# Mutating a minibinder against a bacterial phosphoesterase

Target, a bacterial phosphoesterase: MWAYAYAYKTPHDDPAAQAARVHVDYPLVLDRLLGLGETPTLRLQRALGRPRQIRPFDKPLVWTHWMWFMVPHATVLYLLLRRPQLFERGAVMMYAVFDLGSIAYHLAPTAPPWWATDGEDAADGRGKAHEPAVRRMMAEYGEQFWRDRWGPLYSVLGGNPLAAMPSLHFATSVMAAHLLSEAGSLPGAVGWTYTAALGFALVYLGEHYLIDLIGGVVLCELIYRHGHRAAPALSAAGRAIQRLEALAHAQT

Starting minibinder: MEKILEKVSEFQEKIEEKALEKLEKMAKKKGGDGKGQSRFNASIAMHHLSTFFFFLRIFVIALD

The predicted pose of the binder on its target:
């Protein structure tokens, strides 16, 4: 959490210097391969979107994206309140996803589709969409719905726009779905339904490449599978330390 | 606006009370040997609570 909180809340410094370090091409190339010649975002926006228009279909997807800011925290709190035996391991694994993803952002920042598509000749060093550019539909709806409140809201919610790979929105949601599945069938179904909706929204709305989501799944699965196996050893080590402290105290 | 934010604060207090009850039960099961883990659990729980309610307040303020 501390590395993520620091990276997420740190002001963006010189945009030109940051843009010079950002990997723009490899995520785009990989997503073109995954989309069989075009990025999945472009295919979805062409197939389902209307130019310069936010339709009723689009609105719940944007809200699915906006609700993400509360979802990982709500999941861990749900475990504490309803399944406290799952809380310690669940909370640690969720922190690990946030922290390892934030380290990846620091080491190898990447550009999202709305920043990077076809705009490699942009004079200001920031990727601007060319036709057939992808839209950032979350921002379009944000301006429509929140109006004069969008600027302040975006300054809080926007974070680092050059932190696309791996998708932490998706990685933390996959972790949430795993933890909720351990809590019960119904919570698990809710978690995976939200995660599926978020994954579709992230790609369709122009916020992430599909490869960013795959990177998020890989990150989450590595932590979930290894953290699940490591928990008994960590608990045993903690109990051994506590026994040593108790023995030392009893001798005094 | 002040009235809505008061209700959010009341809700937060209720959730914090319930969270503390669960944390106390977990601490009792571990006994005195688990003090370090119990402080770590409380710190994590309060961090998630604070972050959840921070964003809840941001959305409440923006909706008004």

All structures and binding outcomes described here were computed, not measured.

## 1. M1P + D33E

Binder residues M1 and D33 both sat in loops, without steady target contact. Grafting M1P + D33E onto the starting binder improved its predicted grip, and this design became the incumbent. Neither new residue engaged the target, so their contacts did not explain the gain. Elsewhere, binder F40 reached target V92, and binder S43 hydrogen-bonded to target Q242.

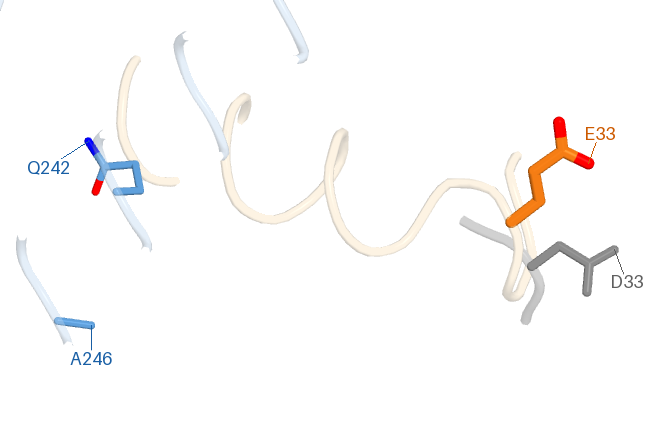
D33E near target Q242 and A246, with the old side chain gray, the new one orange and target residues blue. Only one of the repeated predictions is pictured each time, with dashes for its possible hydrogen bonds; the text goes by what most predictions agree on, which may be fewer bonds.

## 2. A45V + L56I

In the binder's second helix, A45 touched target F87 and L56 touched target M70. With A45V + L56I, predicted affinity worsened. Both replacements kept those partners, but binder H48 lost target L77 and binder F55 lost target M70. Valine and isoleucine branch close to the backbone, which may have disturbed the helix's fit.

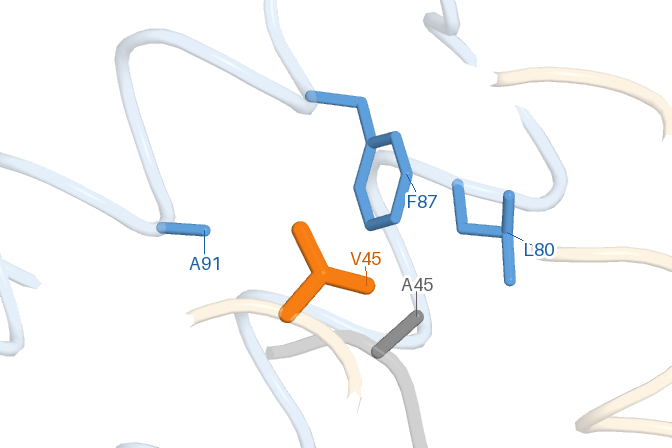
A45V with target L80, F87 and A91.

## 3. F55Y + L63A

Binder F55 lay against target F69, M70 and L157, and binder L63 against target F145 and W146. Under F55Y + L63A, modelled affinity held steady, and the incumbent stayed. The tyrosine lost target M70. The alanine lost target F145, but its backbone hydrogen-bonded to target R149, perhaps offsetting the reduced packing.

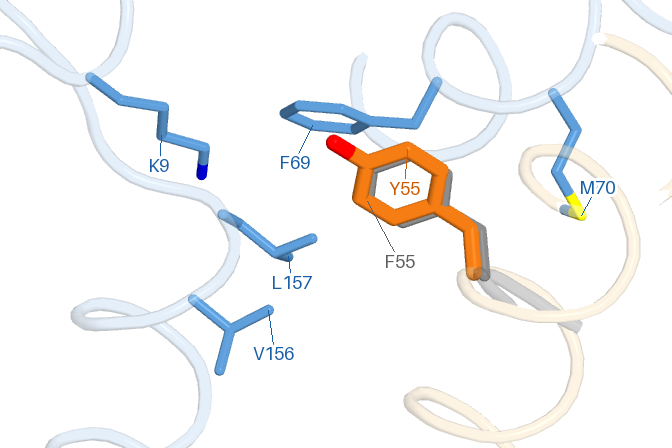
F55Y with target F69, M70, V156 and L157.

## 4. N41D + L56F

Binder N41 touched target F87 and hydrogen-bonded to target E88, while binder L56 met target M70. Binding of N41D + L56F was predicted to be about level with the incumbent's. D41 lost the hydrogen bond and put a negative charge beside target E88, with no evident net penalty. F56 still met target M70, suggesting room for a larger hydrophobic group.

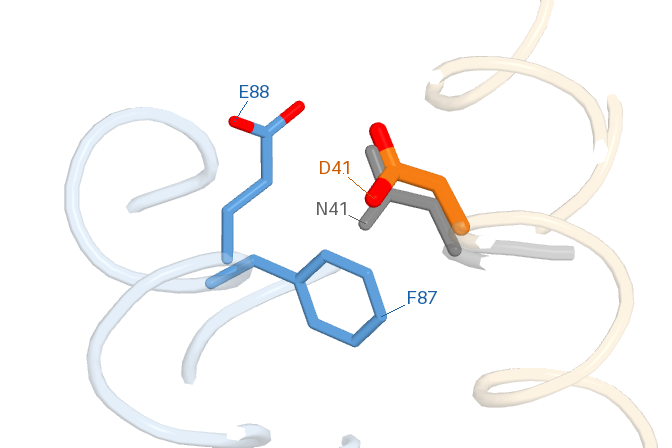
N41D with target F87 and E88.

## 5. A45K + F52L

Binder A45 rested on target F87, and the ring of binder F52 covered target M70, A74 and L77. The sequence containing A45K + F52L was predicted to bind far more loosely. Yet K45 formed a salt bridge with target E88, and L52 kept the ring's partners while adding target H73. The long lysine may have crowded the interface, or leucine may have filled the ring's space poorly.

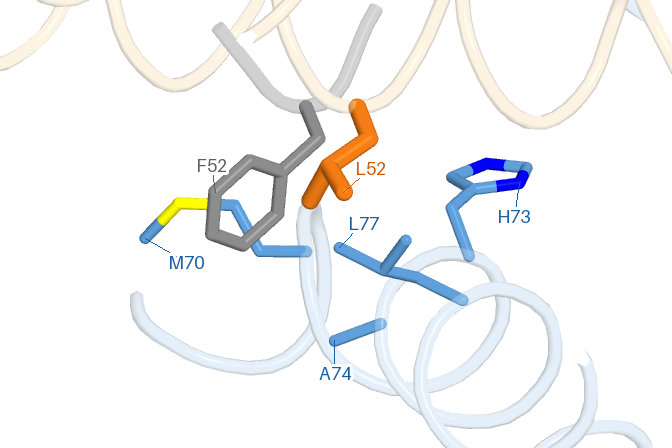
F52L with target M70, H73, A74 and L77.

## 6. K30R + I61E

K30, in the binder's first helix, formed a salt bridge with target E88, while binder I61 only grazed target R149. The modelled grip of the K30R + I61E variant neither tightened nor loosened appreciably. Arginine preserved the positive charge and the bridge. E61 found no steady partner, suggesting a position outside the working interface.

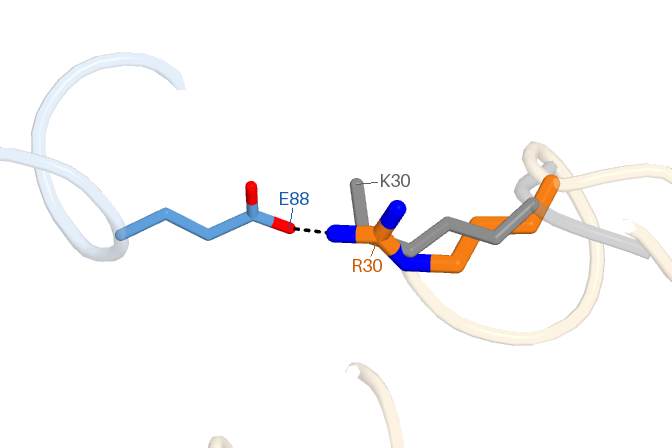
K30R with target E88.

## 7. R39I + F59S

Binder R39 had no lasting target contact, whereas binder F59 nestled among target W63, W66, M67, W146 and L157. Grafting R39I + F59S onto the incumbent greatly loosened its predicted grip. I39 merely brushed target E245, and S59 lost all steady contact. Leaving that aromatic, hydrophobic pocket to a small polar side chain was the likelier cause, although neither mutation was tested alone.

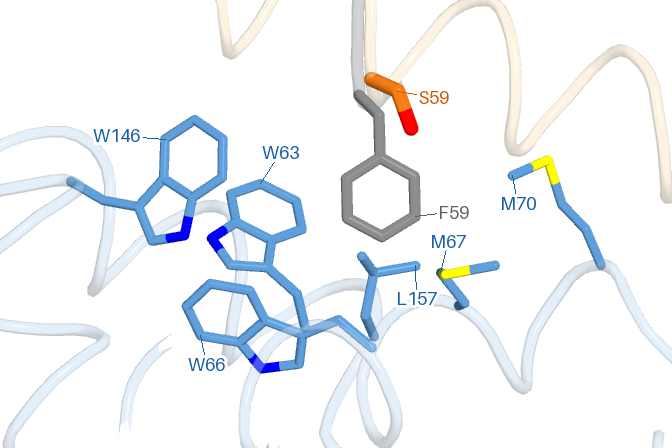
F59S with target W63, W66, M67, M70, W146 and L157.

## 8. G36E + L49I

Binder G36 lay just within reach of target R239, and binder L49 leaned on target L77. With G36E + L49I, computed affinity was roughly maintained. I49 kept its partner, and E36 formed salt bridges with target R239 and R243. Such charge pairs may add little when they must compete with water, and the pair of mutations was not carried forward.

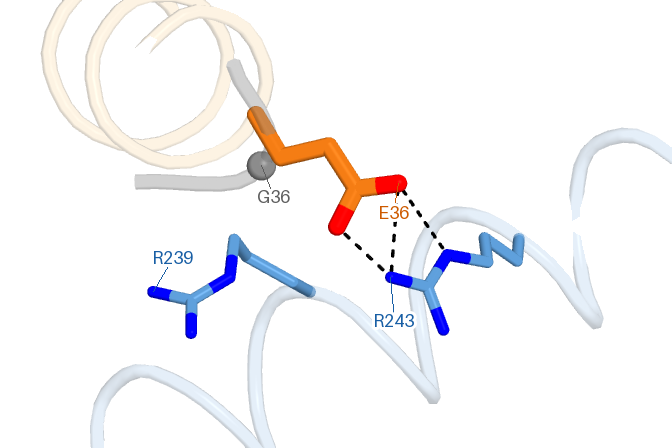
G36E with target R239 and R243.

## 9. H47F + H48L

Binder H47 touched target M1. Binder H48 contacted target M1, V76 and L77 and hydrogen-bonded to target H73. Under H47F + H48L, predicted affinity fell sharply. Both replacements reached target Y95, and L48 also met target F87, but the bond to target H73 disappeared. This part of the interface appeared to need polar complementarity as well as hydrophobic bulk.

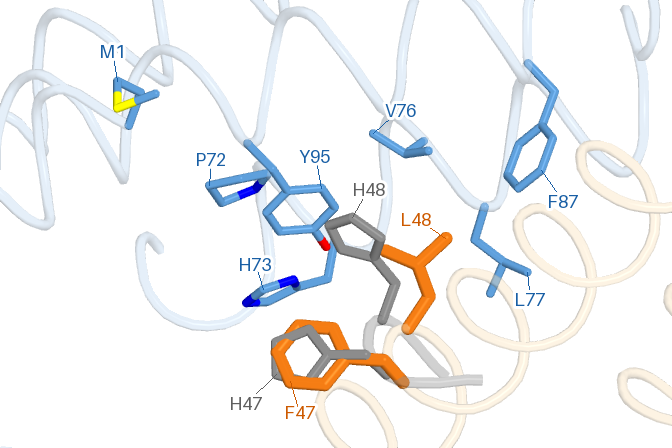
H47F and H48L with target M1, H73, V76, L77, F87 and Y95.

## 10. I61K + D64N

At the binder's C-terminus, I61 skimmed target R149 and the backbone of D64 hydrogen-bonded to it. The prediction for I61K + D64N was binding essentially unchanged from the incumbent's. Both new residues made only glancing contact with target R149, so the terminal bond seemed dispensable. Position 61 had now accepted either charge.

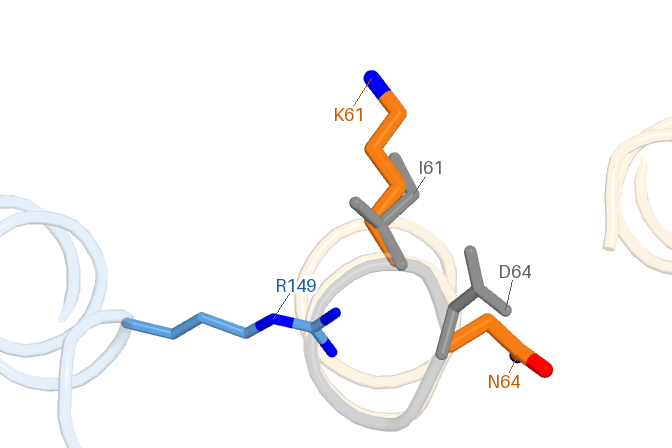
I61K and D64N with target R149.

## 11. A19V + L23M

In the binder's first helix, A19 lightly touched target L80 and L81, and L23 rested against target L80. The sequence containing A19V + L23M bound more loosely in the model. Both new side chains contacted target L80, but binder I15 lost target L81 and binder M26 lost target F87. Extra bulk at position 19 may have nudged the helix away.

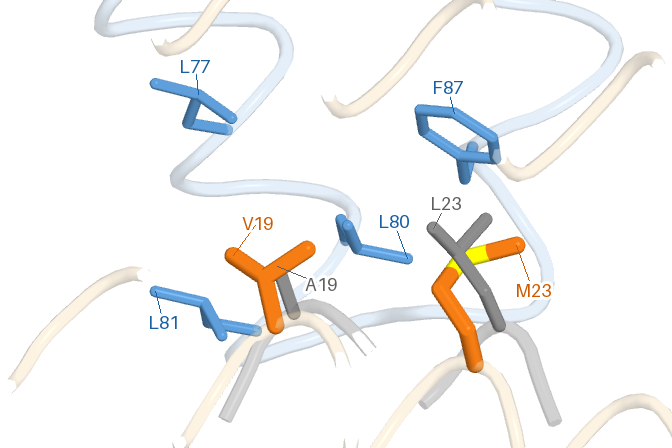
A19V and L23M with target L77, L80, L81 and F87.

## 12. I15F + Q37T

Binder I15 touched target L81, while binder Q37 lay against target E88 and hydrogen-bonded to target R239. The predicted grip of the I15F + Q37T variant loosened. F15 made no steady contact, and T37 lost the hydrogen bond and only grazed target E88. A poorly fitting ring, a polar side chain with too little reach, or both could have been responsible.

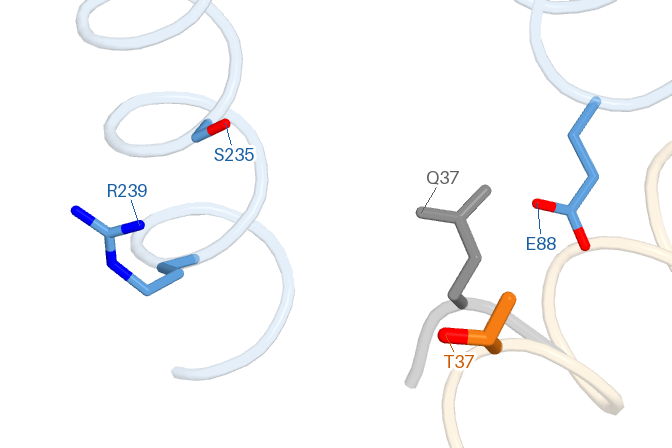
Q37T with target E88, S235 and R239.

## 13. H48F + F52Q

Binder H48 supplied the hydrogen bond to target H73, and binder F52, a helical turn away, covered target M70, A74 and L77. Grafting H48F + F52Q onto the incumbent weakened its modelled grip severely. F48 reached target Y95 but could not make the bond, while Q52 placed a polar amide against the hydrophobic patch. Together with designs 5 and 9, this suggested that histidine at 48 and phenylalanine at 52 were hard to replace, though neither was changed alone.

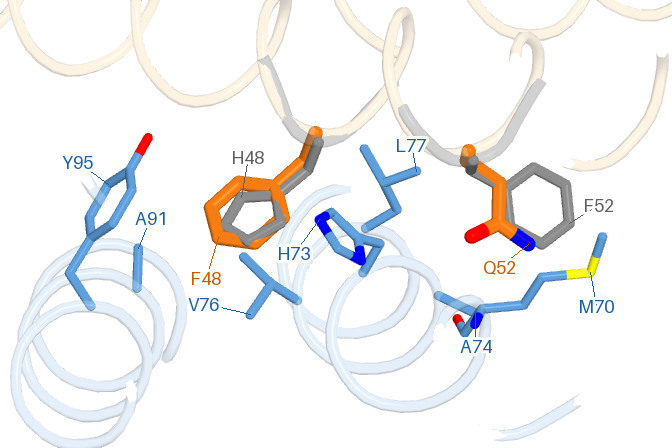
H48F and F52Q with target M70, H73, A74, V76, L77 and Y95.

## 14. K30R + T51V

Binder K30 paired with target E88, and binder T51 sat against target H73. With K30R + T51V, predicted affinity stayed about the same. R30 again kept the salt bridge, and V51 retained the contact with target H73. Valine resembles threonine in shape, so position 51 probably offered packing rather than a needed hydroxyl.

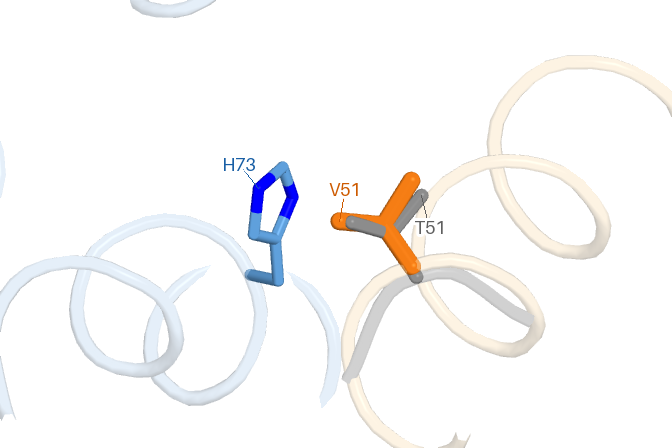
T51V with target H73.

## 15. K3E + I44A

Binder K3 had no steady partner on the target, and binder I44 contacted target A91 and Y95. Under K3E + I44A, predicted affinity went up, and this design became the incumbent. E3 remained out of contact, and A44 kept only target Y95. The binder's first helix changed partners: I15 gained target L77 and K18 gained target L80 and L81, while K22 and L23 left that patch. The smaller residue at 44 may have let the binder settle differently, although K3E could also have contributed.

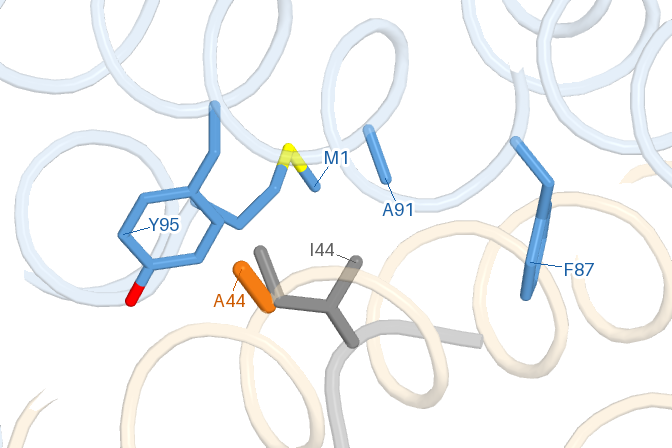
I44A with target M1, F87, A91 and Y95.

## 16. K22T + F40Y

In the new incumbent, binder K22 touched target P84, and binder F40 lay against target Y95, S235 and G238. Binding of K22T + F40Y was predicted to be comparable, so the incumbent remained. T22 kept target P84 and added L80, whereas Y40 retained only target Y95. Either these contacts mattered little or the gain and losses cancelled.

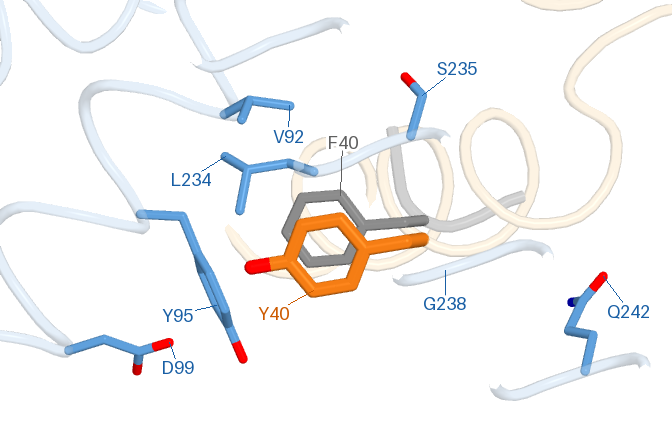
F40Y with target V92, Y95, S235 and G238.

## 17. K18R + A44I

Binder K18 lay across target L80 and L81, and binder A44 touched target Y95. The sequence containing K18R + A44I was predicted to bind more loosely. R18 only brushed target L81, and I44 regained target A91. Binder K22 and L23 returned to their earlier partners, while binder I15 lost target L77. This reversal supported the idea that bulk at 44 governed the binder's seating, but K18R might have shared the blame.

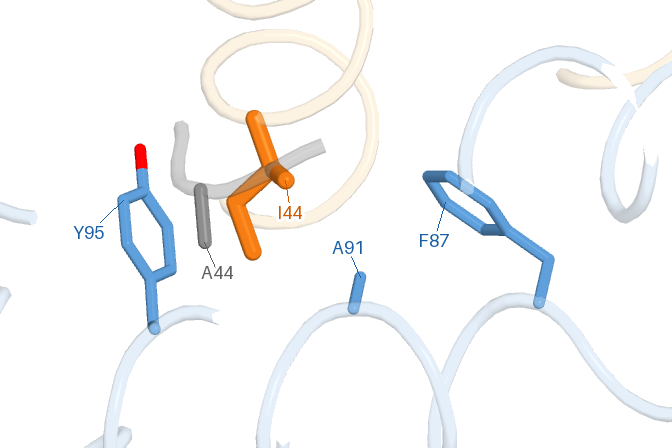
A44I with target F87, A91 and Y95.

## What the predictions favored

The best design was design 15, carrying M1P + K3E + D33E + I44A. It was predicted to bind far better than the starting binder, with a confidently modelled interface.

Final minibinder: PEEILEKVSEFQEKIEEKALEKLEKMAKKKGGEGKGQSRFNASAAMHHLSTFFFFLRIFVIALD

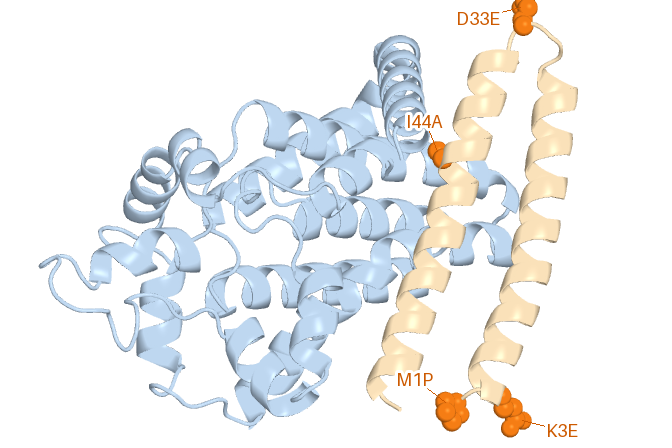
The final complex, with the target pale blue, the binder pale orange and side chains that differ from the start as orange spheres.

Because mutations came in pairs, preferences at single positions remained inferences. The binder's second helix carried most of the interface. The predictions favored large hydrophobic rings at binder position 59, against target W63, W66, M67 and M70, and at 52, against target M70, H73, A74 and L77. They favored histidine at binder position 48, which in the final model hydrogen-bonded to target H73 and the backbone of target A91 and Y95.

Small side chains were preferred at binder positions 19, 44 and 45, facing target L80, F87 and Y95. Binder I15 and K18 suited the leucine patch of target L77, L80 and L81. Binder Q37 offered a long polar side chain, and either lysine or arginine at 30 paired with target E88. Binder positions 61 and 64 were tolerant.

The changes to avoid were polar or smaller residues at binder positions 52 and 59, purely hydrophobic replacements for the histidines at 47 and 48, and added bulk at 19, 44 and 45. New salt bridges gave no predicted advantage in the designs that made them.